# A nanobody against a Bacteroidota flavin reductase-like protein

An arginine projects from a strand in this site on the target, a flavin reductase-like domain-containing protein from Bacteroidota. Around it lie loops, a short stretch of helix and a neighbouring strand. All structures and binding changes described here were computed, and none was measured in the lab.

Target sequence: MPDNQLSRKKPWNRVNLPVYSVSSMGHKPNMHICTYVSAVSMQPKRMMVAIYYGTQTIGNIEHTPRFVLQLLNETQYRLVNQLGKQSGKNIDKIGRLQKRKLLTEWNGYYILQEALAVMELHVLQQIDAGDHCMMLCDVTAYKNLNNGNVLTTNYLHEKGIIRI

Starting nanobody: QVQLVESGGGLVQAGGSLRLSCAASGFTISNSATWWYRQAPGKEREWVAAILRIDNPTWYADSVKGRFTISRDNAKNTVYLQMNSLKPEDTAVYYCNVDLRRGRGYVDNYWGQGTQVTVSA

The predicted pose of the binder on its target:
């Protein structure tokens, strides 16, 4: 951009965010993209995750307030449309990923074999944040799976997956 | 007062069977998912099985699939873990675990004290 021209983006759209995926066990197992994630305590290790109310994941958490957070590998950028842009309510995301042999099981959850790492989160408190529900969570288990670079929203934009 | 009490452990020969119970008091067990874990000496605790509250879906760790069955008896307020074809590797203390909602978005987690299972060769 020219040096003498200010960005026209809103401030919250100017950030580069790690791209995660949420995997949940429940009535209908589900997996989707999530970027509203932050570490919020070192001891005990805790994460804050805001989950959109329109996801099947909200229903799954209501029945068992646990889920897996997957730190996505930069090499997984092509999966974002399948995970984030289609409703889980009418499409069997898990079955499609299983047919492609992209999944394994960990602690009762389906997880992406190619992710960098996974962590199991137990919900301690849910707070309404508008169109998302904020989940304050303990990290109760984790596993590193692969080396690689973290998938980010800037990388997704560079690859034409999202528009900023 | 919320309490989980595991029972039914013991000494059994390889190939044998045991049924573990997780008896709940102070809450209705069908309102929560129930998770079974086990911990062998010198090892980290590992997940074994879960039964969810709606439609009773069940999930199992790969190491126990086909051998263990989790079930719930609502009249007895109890979750069971039927363990068949036991192996020495199944030797561990077995724990049940639940999450309970206490309102205003808060969730509490409860463990039982555990029951010992020992499988001899």
């Amino acid at each position: 951009m020219p040096d003498n021209q200010l960005s026209r983006k809103k401030p919250w759209n100017r950030v580069n965010l790690p791209v995660y995926s949420v995997s949940s066990m429940g009535h209908k197992p589900n997996m989707h993209i999530c970027t509203y994630v932050s570490a919020v305590s070192m001891q005990p290790k805790r994460m804050m995750v805001a989950i959109y109310y329109g996801t099947q994941t909200i229903g799954n958490i209501e029945h068992t307030p646990r889920f897996v957070l997957q730190l996505l590998n930069e090499t997984q950028y092509r999966l974002v449309n399948q995970l984030g842009k289609q409703s889980g309510k009418n499409i069997d995301k898990i079955g499609r990923l299983q047919k492609r042999k992209l999944l394994t099981e960990w602690n009762g959850y389906y997880i992406l074999q190619e992710a960098l790492a996974v962590m199991e989160l137990h919900v301690l408190q849910q707070i309404d944040a508008g169109d998302h529900c904020m989940m304050l969570c303990d990290v109760t288990a984790y596993k590193n799976l692969n080396n690689g670079n973290v998938l980010t929203t800037n990388y997704l934009h560079e690859k034409g997956i999202i528009r900023i | 007062q919320v309490q989980l009490v595991e029972s039914g452990g013991g000494l059994v020969q390889a190939g044998g069977s045991l049924r573990l119970s997780c008896a709940a008091s102070g809450f209705t067990i069908s309102n929560s998912a129930t998770w079974w874990y086990r911990q062998a000496p010198g090892k980290e605790r590992e997940w074994v099985a879960a039964i969810l509250r709606i439609d009773n879906p069940t999930w199992y760790a790969d190491s126990v699939k086909g051998r263990f069955t989790i079930s719930r008896d609502n009249a007895k307020n109890t979750v069971y873990l039927q363990m068949n074809s036991l192996k020495p590797e199944d030797t561990a203390v077995y724990y049940c675990n639940v999450d309970l909602r206490r309102g205003r978005g808060y969730v509490d987690n409860y463990w039982g004290q555990g029951t010992q299972v020992t499988v001899s060769a």

Numbering is sequential along each chain rather than by an antibody scheme. Each step mutated the parent sequence, meaning the best binder up to that point.

## CDR2 and the surroundings of target Arg66

With L52T, predicted binding came out weaker than for the parent sequence. Leu52 in CDR2 had rested against target Met25, Gly26 and Thr64, whereas the shorter threonine only grazed His63 and Thr64. Binder Trp35 also lost contact with target Tyr109.

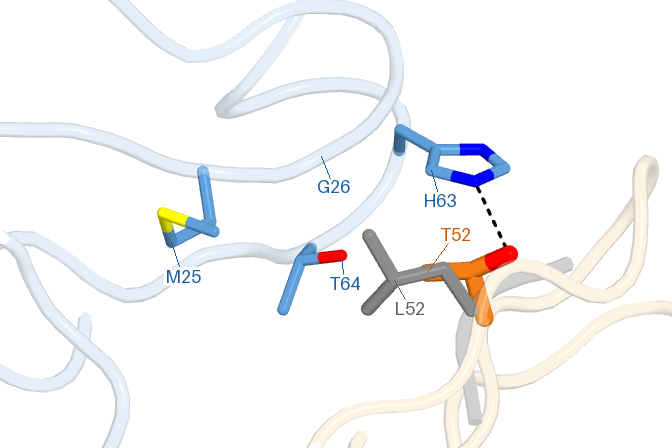
L52T beside target Met25, Gly26, His63 and Thr64, with the old side chain gray, the new one orange and target residues blue. Only one of the repeated predictions is pictured each time, with dashes for its possible hydrogen bonds; only those that persist from model to model count as bonds in the text.

The next step combined R53T, D99E, R104Q and Y106M, and predicted binding worsened greatly. In the parent, Arg53 had hydrogen-bonded to target His63, Asp99 had formed a salt bridge with target Arg66, and Tyr106 had bonded to target Gln125. The variant could not be placed reliably, and no single mutation could be blamed.

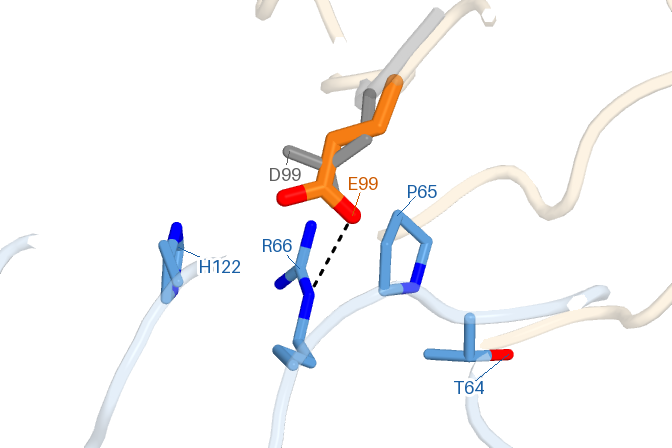
D99E near target Pro65 and Arg66.

Modelling placed D99Y far below the parent sequence. Asp99 in CDR3 had lain against target Pro65 while pairing with Arg66. Tyrosine removed the charge and added bulk, either of which might explain why no dependable complex emerged.

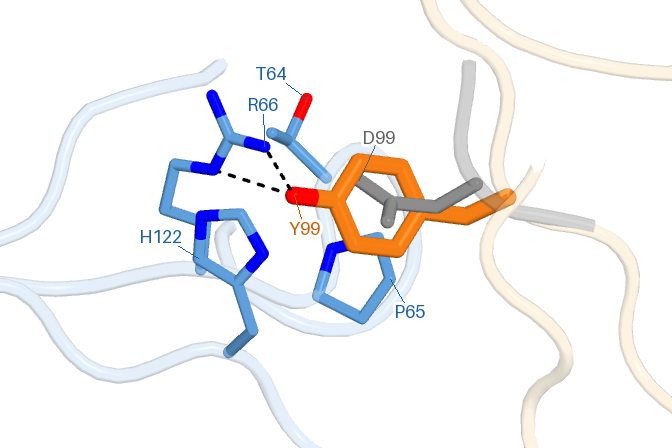
D99Y near target Pro65, Arg66 and His122.

When D99S, R104G, Y106R and N109L were examined together, predicted binding was greatly diminished. Ser99 reduced the salt bridge with target Arg66 to a hydrogen bond, and Arg106 lost the tyrosine's hold on target Gln125. New contacts, from the Gly104 backbone to target Gln125 and from Leu109 to target His122, apparently did not compensate.

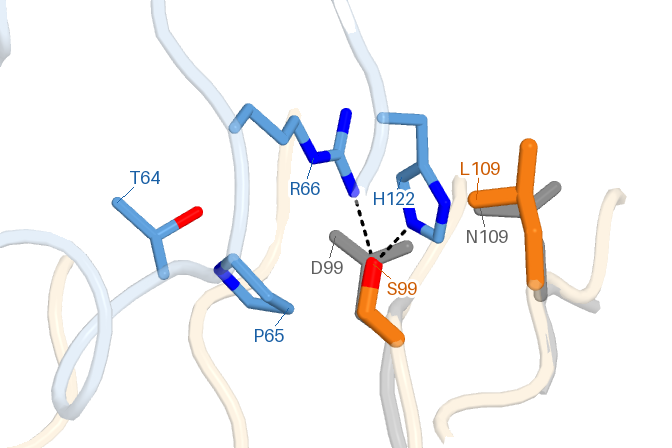
D99S and N109L with target Pro65, Arg66 and His122.

## The target's Leu124 strand and Pro65 loop

Carrying V107I, the binder was predicted to interact more strongly than its parent, and it became the new parent sequence. Val107 in CDR3 had touched target Pro65 and Val123 and formed a backbone hydrogen bond with Leu124. Isoleucine preserved all this and also leaned on target Leu124 and Gln126. Its extra carbon probably filled the space better while keeping the branched shape that suits a strand.

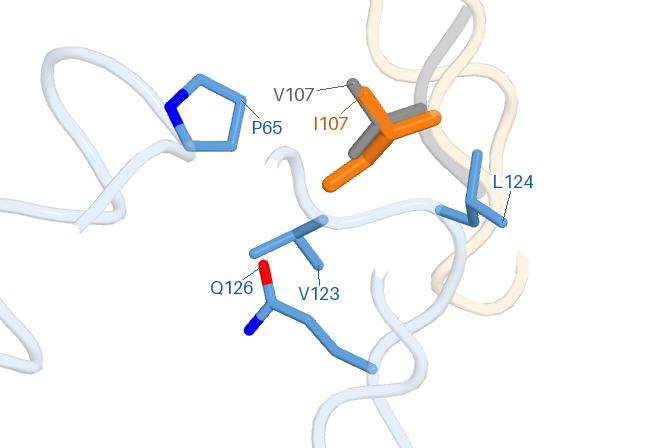
V107I among target Pro65, Val123, Leu124 and Gln126.

For W35F, R53P, D99R and I107L together, predicted affinity fell far below the parent's. Phenylalanine could not supply Trp35's hydrogen bond to target Thr64, and proline could not replace Arg53's salt bridge to target Glu62. Arg99 would also bring a like charge near target Arg66. With no credible pose, these remained possible causes only.

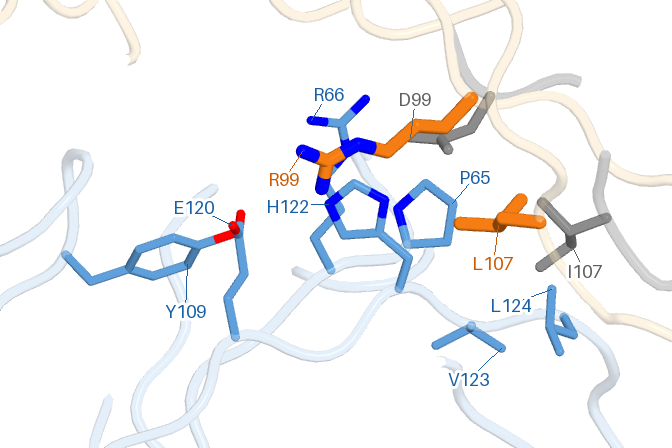
I107L and D99R laid onto the parent's pose near target Pro65, Arg66 and Leu124.

With I107P, computed binding came out far weaker, and the binder had no reliable placement. Proline lacks a backbone NH and restricts the chain, so it probably disturbed the backbone pairing with target Leu124.

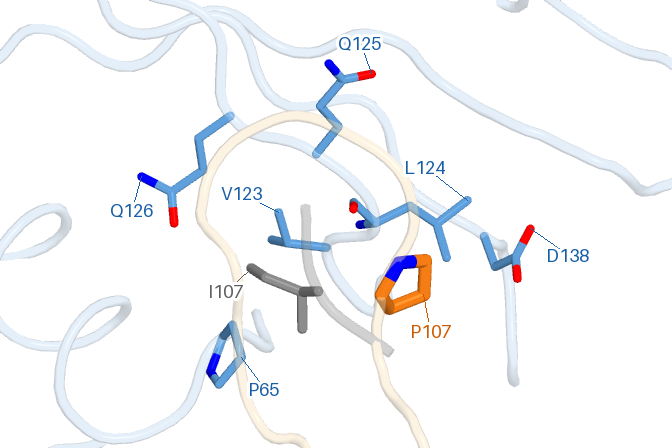
I107P laid onto the parent's pose beside target Pro65, Val123 and Leu124.

The following step tested A33Q, and predicted binding worsened sharply. Ala33 in CDR1 had sat against target Thr64. Glutamine reached further, touching target His63 and Pro65 and bonding to the His63 backbone. However, binder Trp35 lost its bond to target Thr64 and its contact with Tyr109, and binder Ile107 packed less fully. The larger side chain seemed to crowd its neighbours out of position.

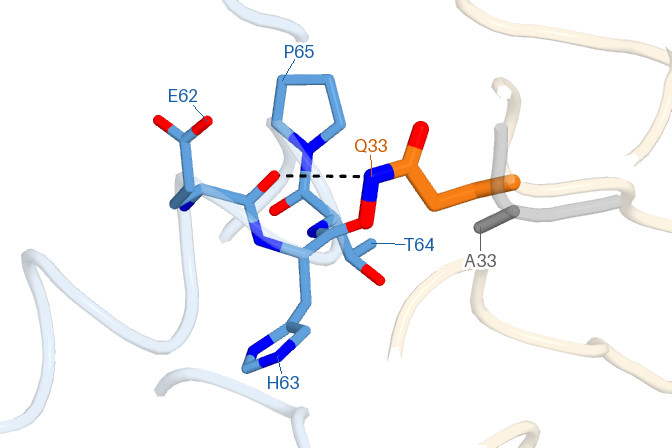
A33Q against target His63, Thr64 and Pro65.

Modelling put I107G far below the parent sequence. Glycine merely brushed target Leu124, giving up both the hydrophobic packing and the backbone bond. Binder Arg101 also lost its hydrogen bonds to target Ile61 and Gln126, despite some gains in CDR2. The side chain at 107 probably helped to seat the whole loop.

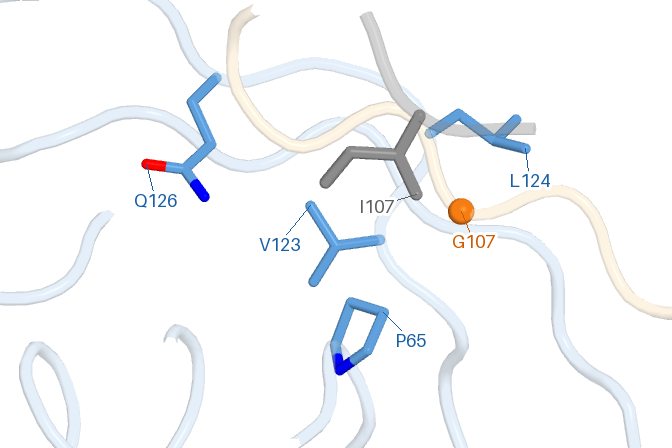
I107G with target Pro65, Val123, Leu124 and Gln126.

## CDR3 and the flanking loops

When D99N was examined, predicted binding was greatly diminished. Asparagine, nearly the same shape as aspartate, still touched target Pro65 but offered Arg66 only a neutral hydrogen bond. Binder Ala33 also slipped off target Thr64. This suggested that the negative charge mattered in this parent.

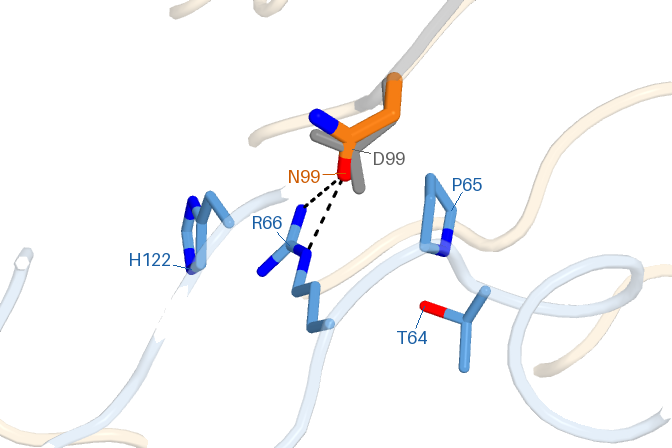
D99N beside target Pro65 and Arg66.

Carrying Y106N, the binder formed a weaker predicted interaction than its parent. Like tyrosine, asparagine lay against target Gln125 and hydrogen-bonded to it, so the contacts did not explain the decline.

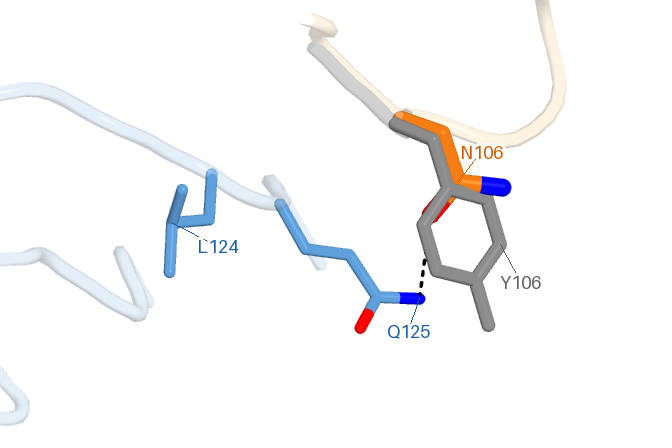
Y106N beside target Leu124 and Gln125.

For the combination of W35K, I54L, R101H and Y106T, predicted affinity was far lower. No trustworthy complex was obtained. The mutations removed the Trp35 ring from target Met25, Thr64, Arg66 and Tyr109, and the arginine at 101 from its salt bridge with target Glu62. Lysine near target Arg66 may have added repulsion, but the effects could not be separated.

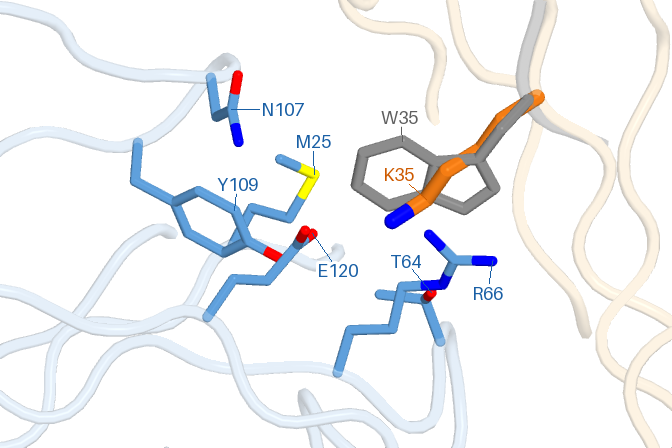
W35K near target Met25, Thr64, Arg66 and Tyr109.

With L52G, L100H, R104S and N109W, predicted binding came out stronger, and all were carried forward. Asn109 had scarcely reached the target, whereas tryptophan covered target Pro65, Arg66 and His122 and bonded to the Val123 backbone. Gly52 shed the leucine's packing, but binder Arg53, Ile54 and Pro57 gained contacts. Position 100 stayed clear of the target and position 104 remained marginal.

The salt bridges from binder Asp99 to target Arg66 and from binder Arg101 to target Glu62 both disappeared, so neither was indispensable in this setting. Trp109 was a plausible source of the gain, though it was never introduced alone.

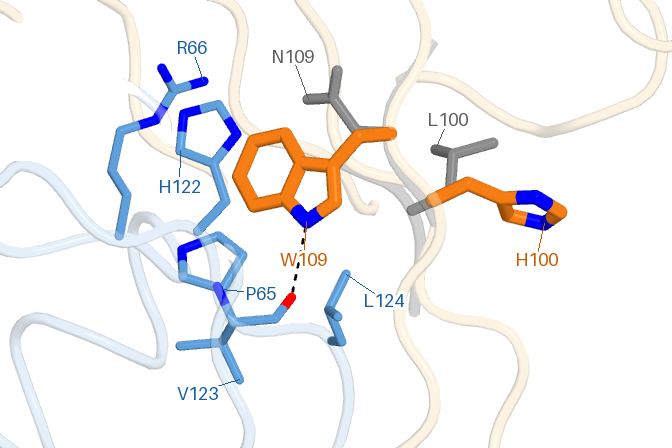
N109W and L100H with target Pro65, Arg66, His122 and Val123.

## The target helix and adjoining strands

The next step brought in R53L, D55E, N97K and I107F, and predicted binding worsened greatly. Leu53 lost the salt bridge to target Glu62, and Glu55 no longer met target His27. Lys97 paired with target Glu120 but set a positive charge beside Arg66, where asparagine had made a hydrogen bond. Phe107 kept the backbone bond to target Leu124, while binder Trp109 lost contact with target Pro65. Any of these changes could have contributed.

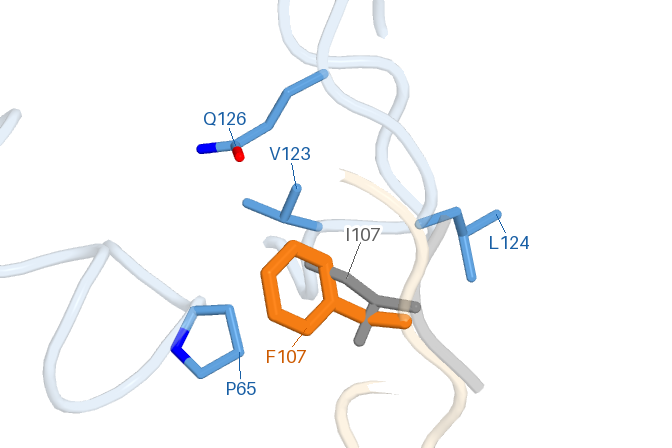
I107F among target Pro65, Val123, Leu124 and Gln126.

Modelling placed R101Y about level with the parent sequence, and it was not kept. Tyrosine retained the arginine's contacts with target Pro65 and the Ile61 backbone, adding bonds to the Glu62 and Thr64 backbones. Binder Asp99 regained its salt bridge, but Trp109 lost its hold on target Pro65, Arg66 and Val123. The gains and losses seemed to cancel.

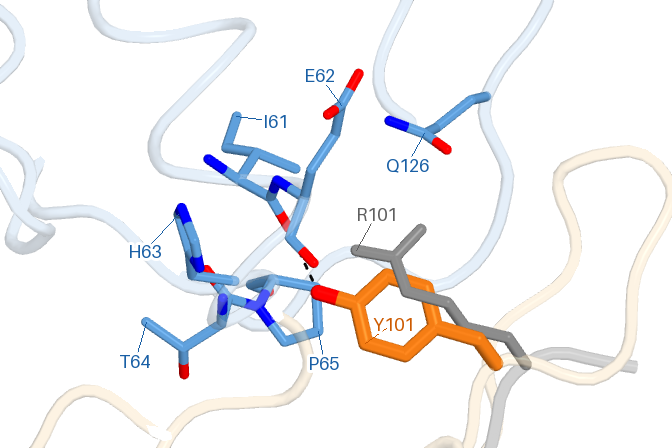
R101Y with target Ile61, Glu62, Thr64 and Pro65.

When I54K was examined, predicted binding was enhanced, and the variant became the parent sequence. Ile54 in CDR2 had rested against target Glu62 and His63. Lysine made no lasting contact, although binder Trp35 gained one with target Gly108. A charged side chain may have suited this polar edge better, but the contacts offered no clear explanation.

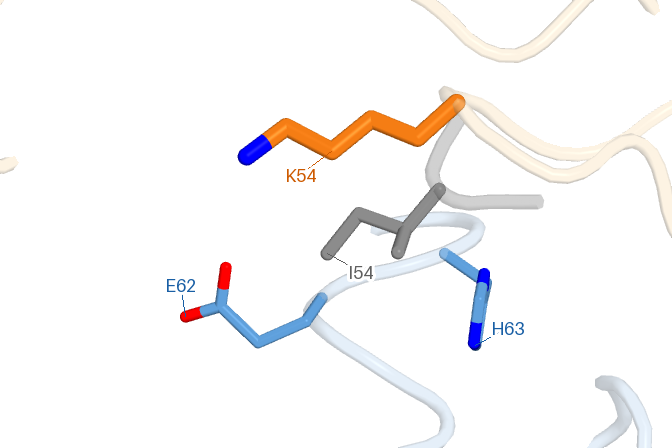
I54K near target Glu62 and His63.

Carrying A33S, P57I, G105S and I107P, the binder had a weaker predicted interaction than its parent. Ser33 added a hydrogen bond to target Thr64, and Ser105 preserved the backbone bond to target Gln126. Ile57 kept contact with target His27 but lost Gly26 and His63. Pro107 still touched target Pro65 and Val123 but lacked the Leu124 backbone bond, consistent with the earlier proline result, although the drop here was smaller.

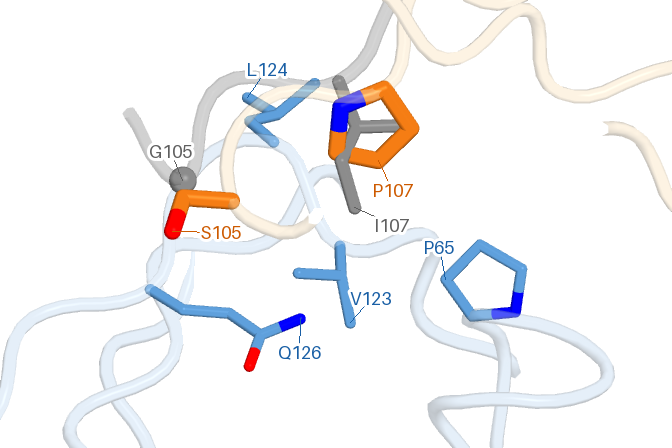
I107P and G105S with target Pro65, Val123, Leu124 and Gln126.

For W59Q, G105R, Y106L and W109E together, predicted affinity dropped far below the parent's, with no convincing pose. Trp59 had covered target Met25, Gly26 and Thr64 and bonded to the Gly108 backbone. Losing that ring along with those of Tyr106 and Trp109 probably removed too much contact surface.

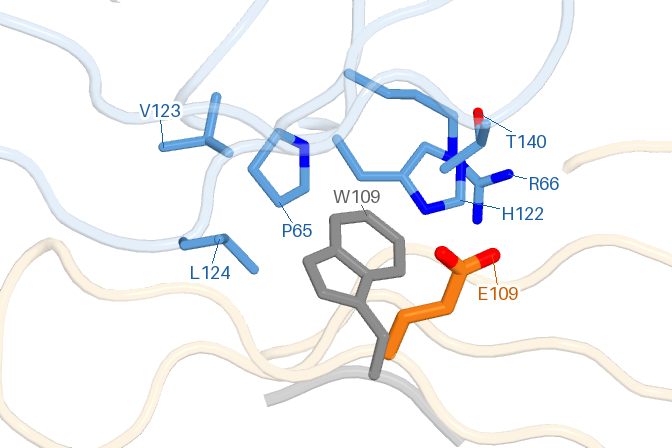
W109E laid onto the parent's pose near target Pro65, Arg66 and His122.

## The interface as a whole

The best design carried L52G, I54K, L100H, R104S, V107I and N109W. Its interface was modelled with confidence, and its predicted binding was far better than that of the starting nanobody.

Final sequence: QVQLVESGGGLVQAGGSLRLSCAASGFTISNSATWWYRQAPGKEREWVAAIGRKDNPTWYADSVKGRFTISRDNAKNTVYLQMNSLKPEDTAVYYCNVDHRRGSGYIDWYWGQGTQVTVSA

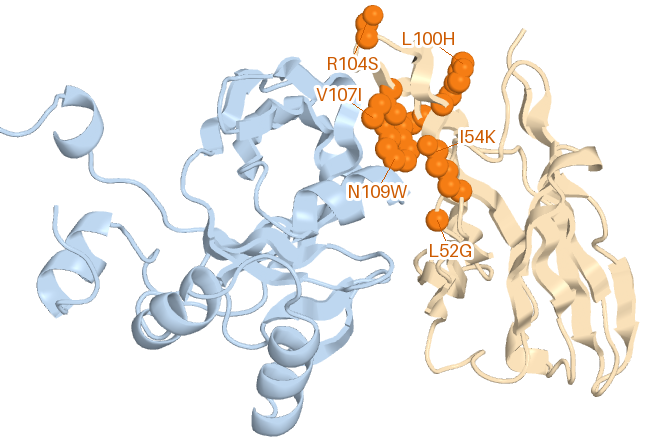
The final complex, with the target pale blue, the binder pale orange and side chains that differ from the start as orange spheres.

The predictions favored a CDR3 that paired with the target strand, through backbone bonds from binder position 107 to target Leu124 and from 105 to Gln126. Isoleucine was the best residue tried at 107, against target Pro65 and Val123, and tyrosine was preferred at 106, against target Gln125.

Around target Arg66, the favored binder offered hydrogen bonds from Tyr37 and Asn97, an aspartate at 99, and broad rings at 35 and 109. Trp47 and Trp59 covered the adjoining target loops. At the target helix, binder Arg53 paired with Glu62, position 101 accepted arginine or tyrosine, and lysine was preferred to isoleucine at 54.

The predictions argued against proline or glycine at 107, glutamine's bulk at 33, and replacing Asp99. Variants that put positive charge near target Arg66 or removed interface tryptophans were also disfavored, though those changes were only tested alongside others.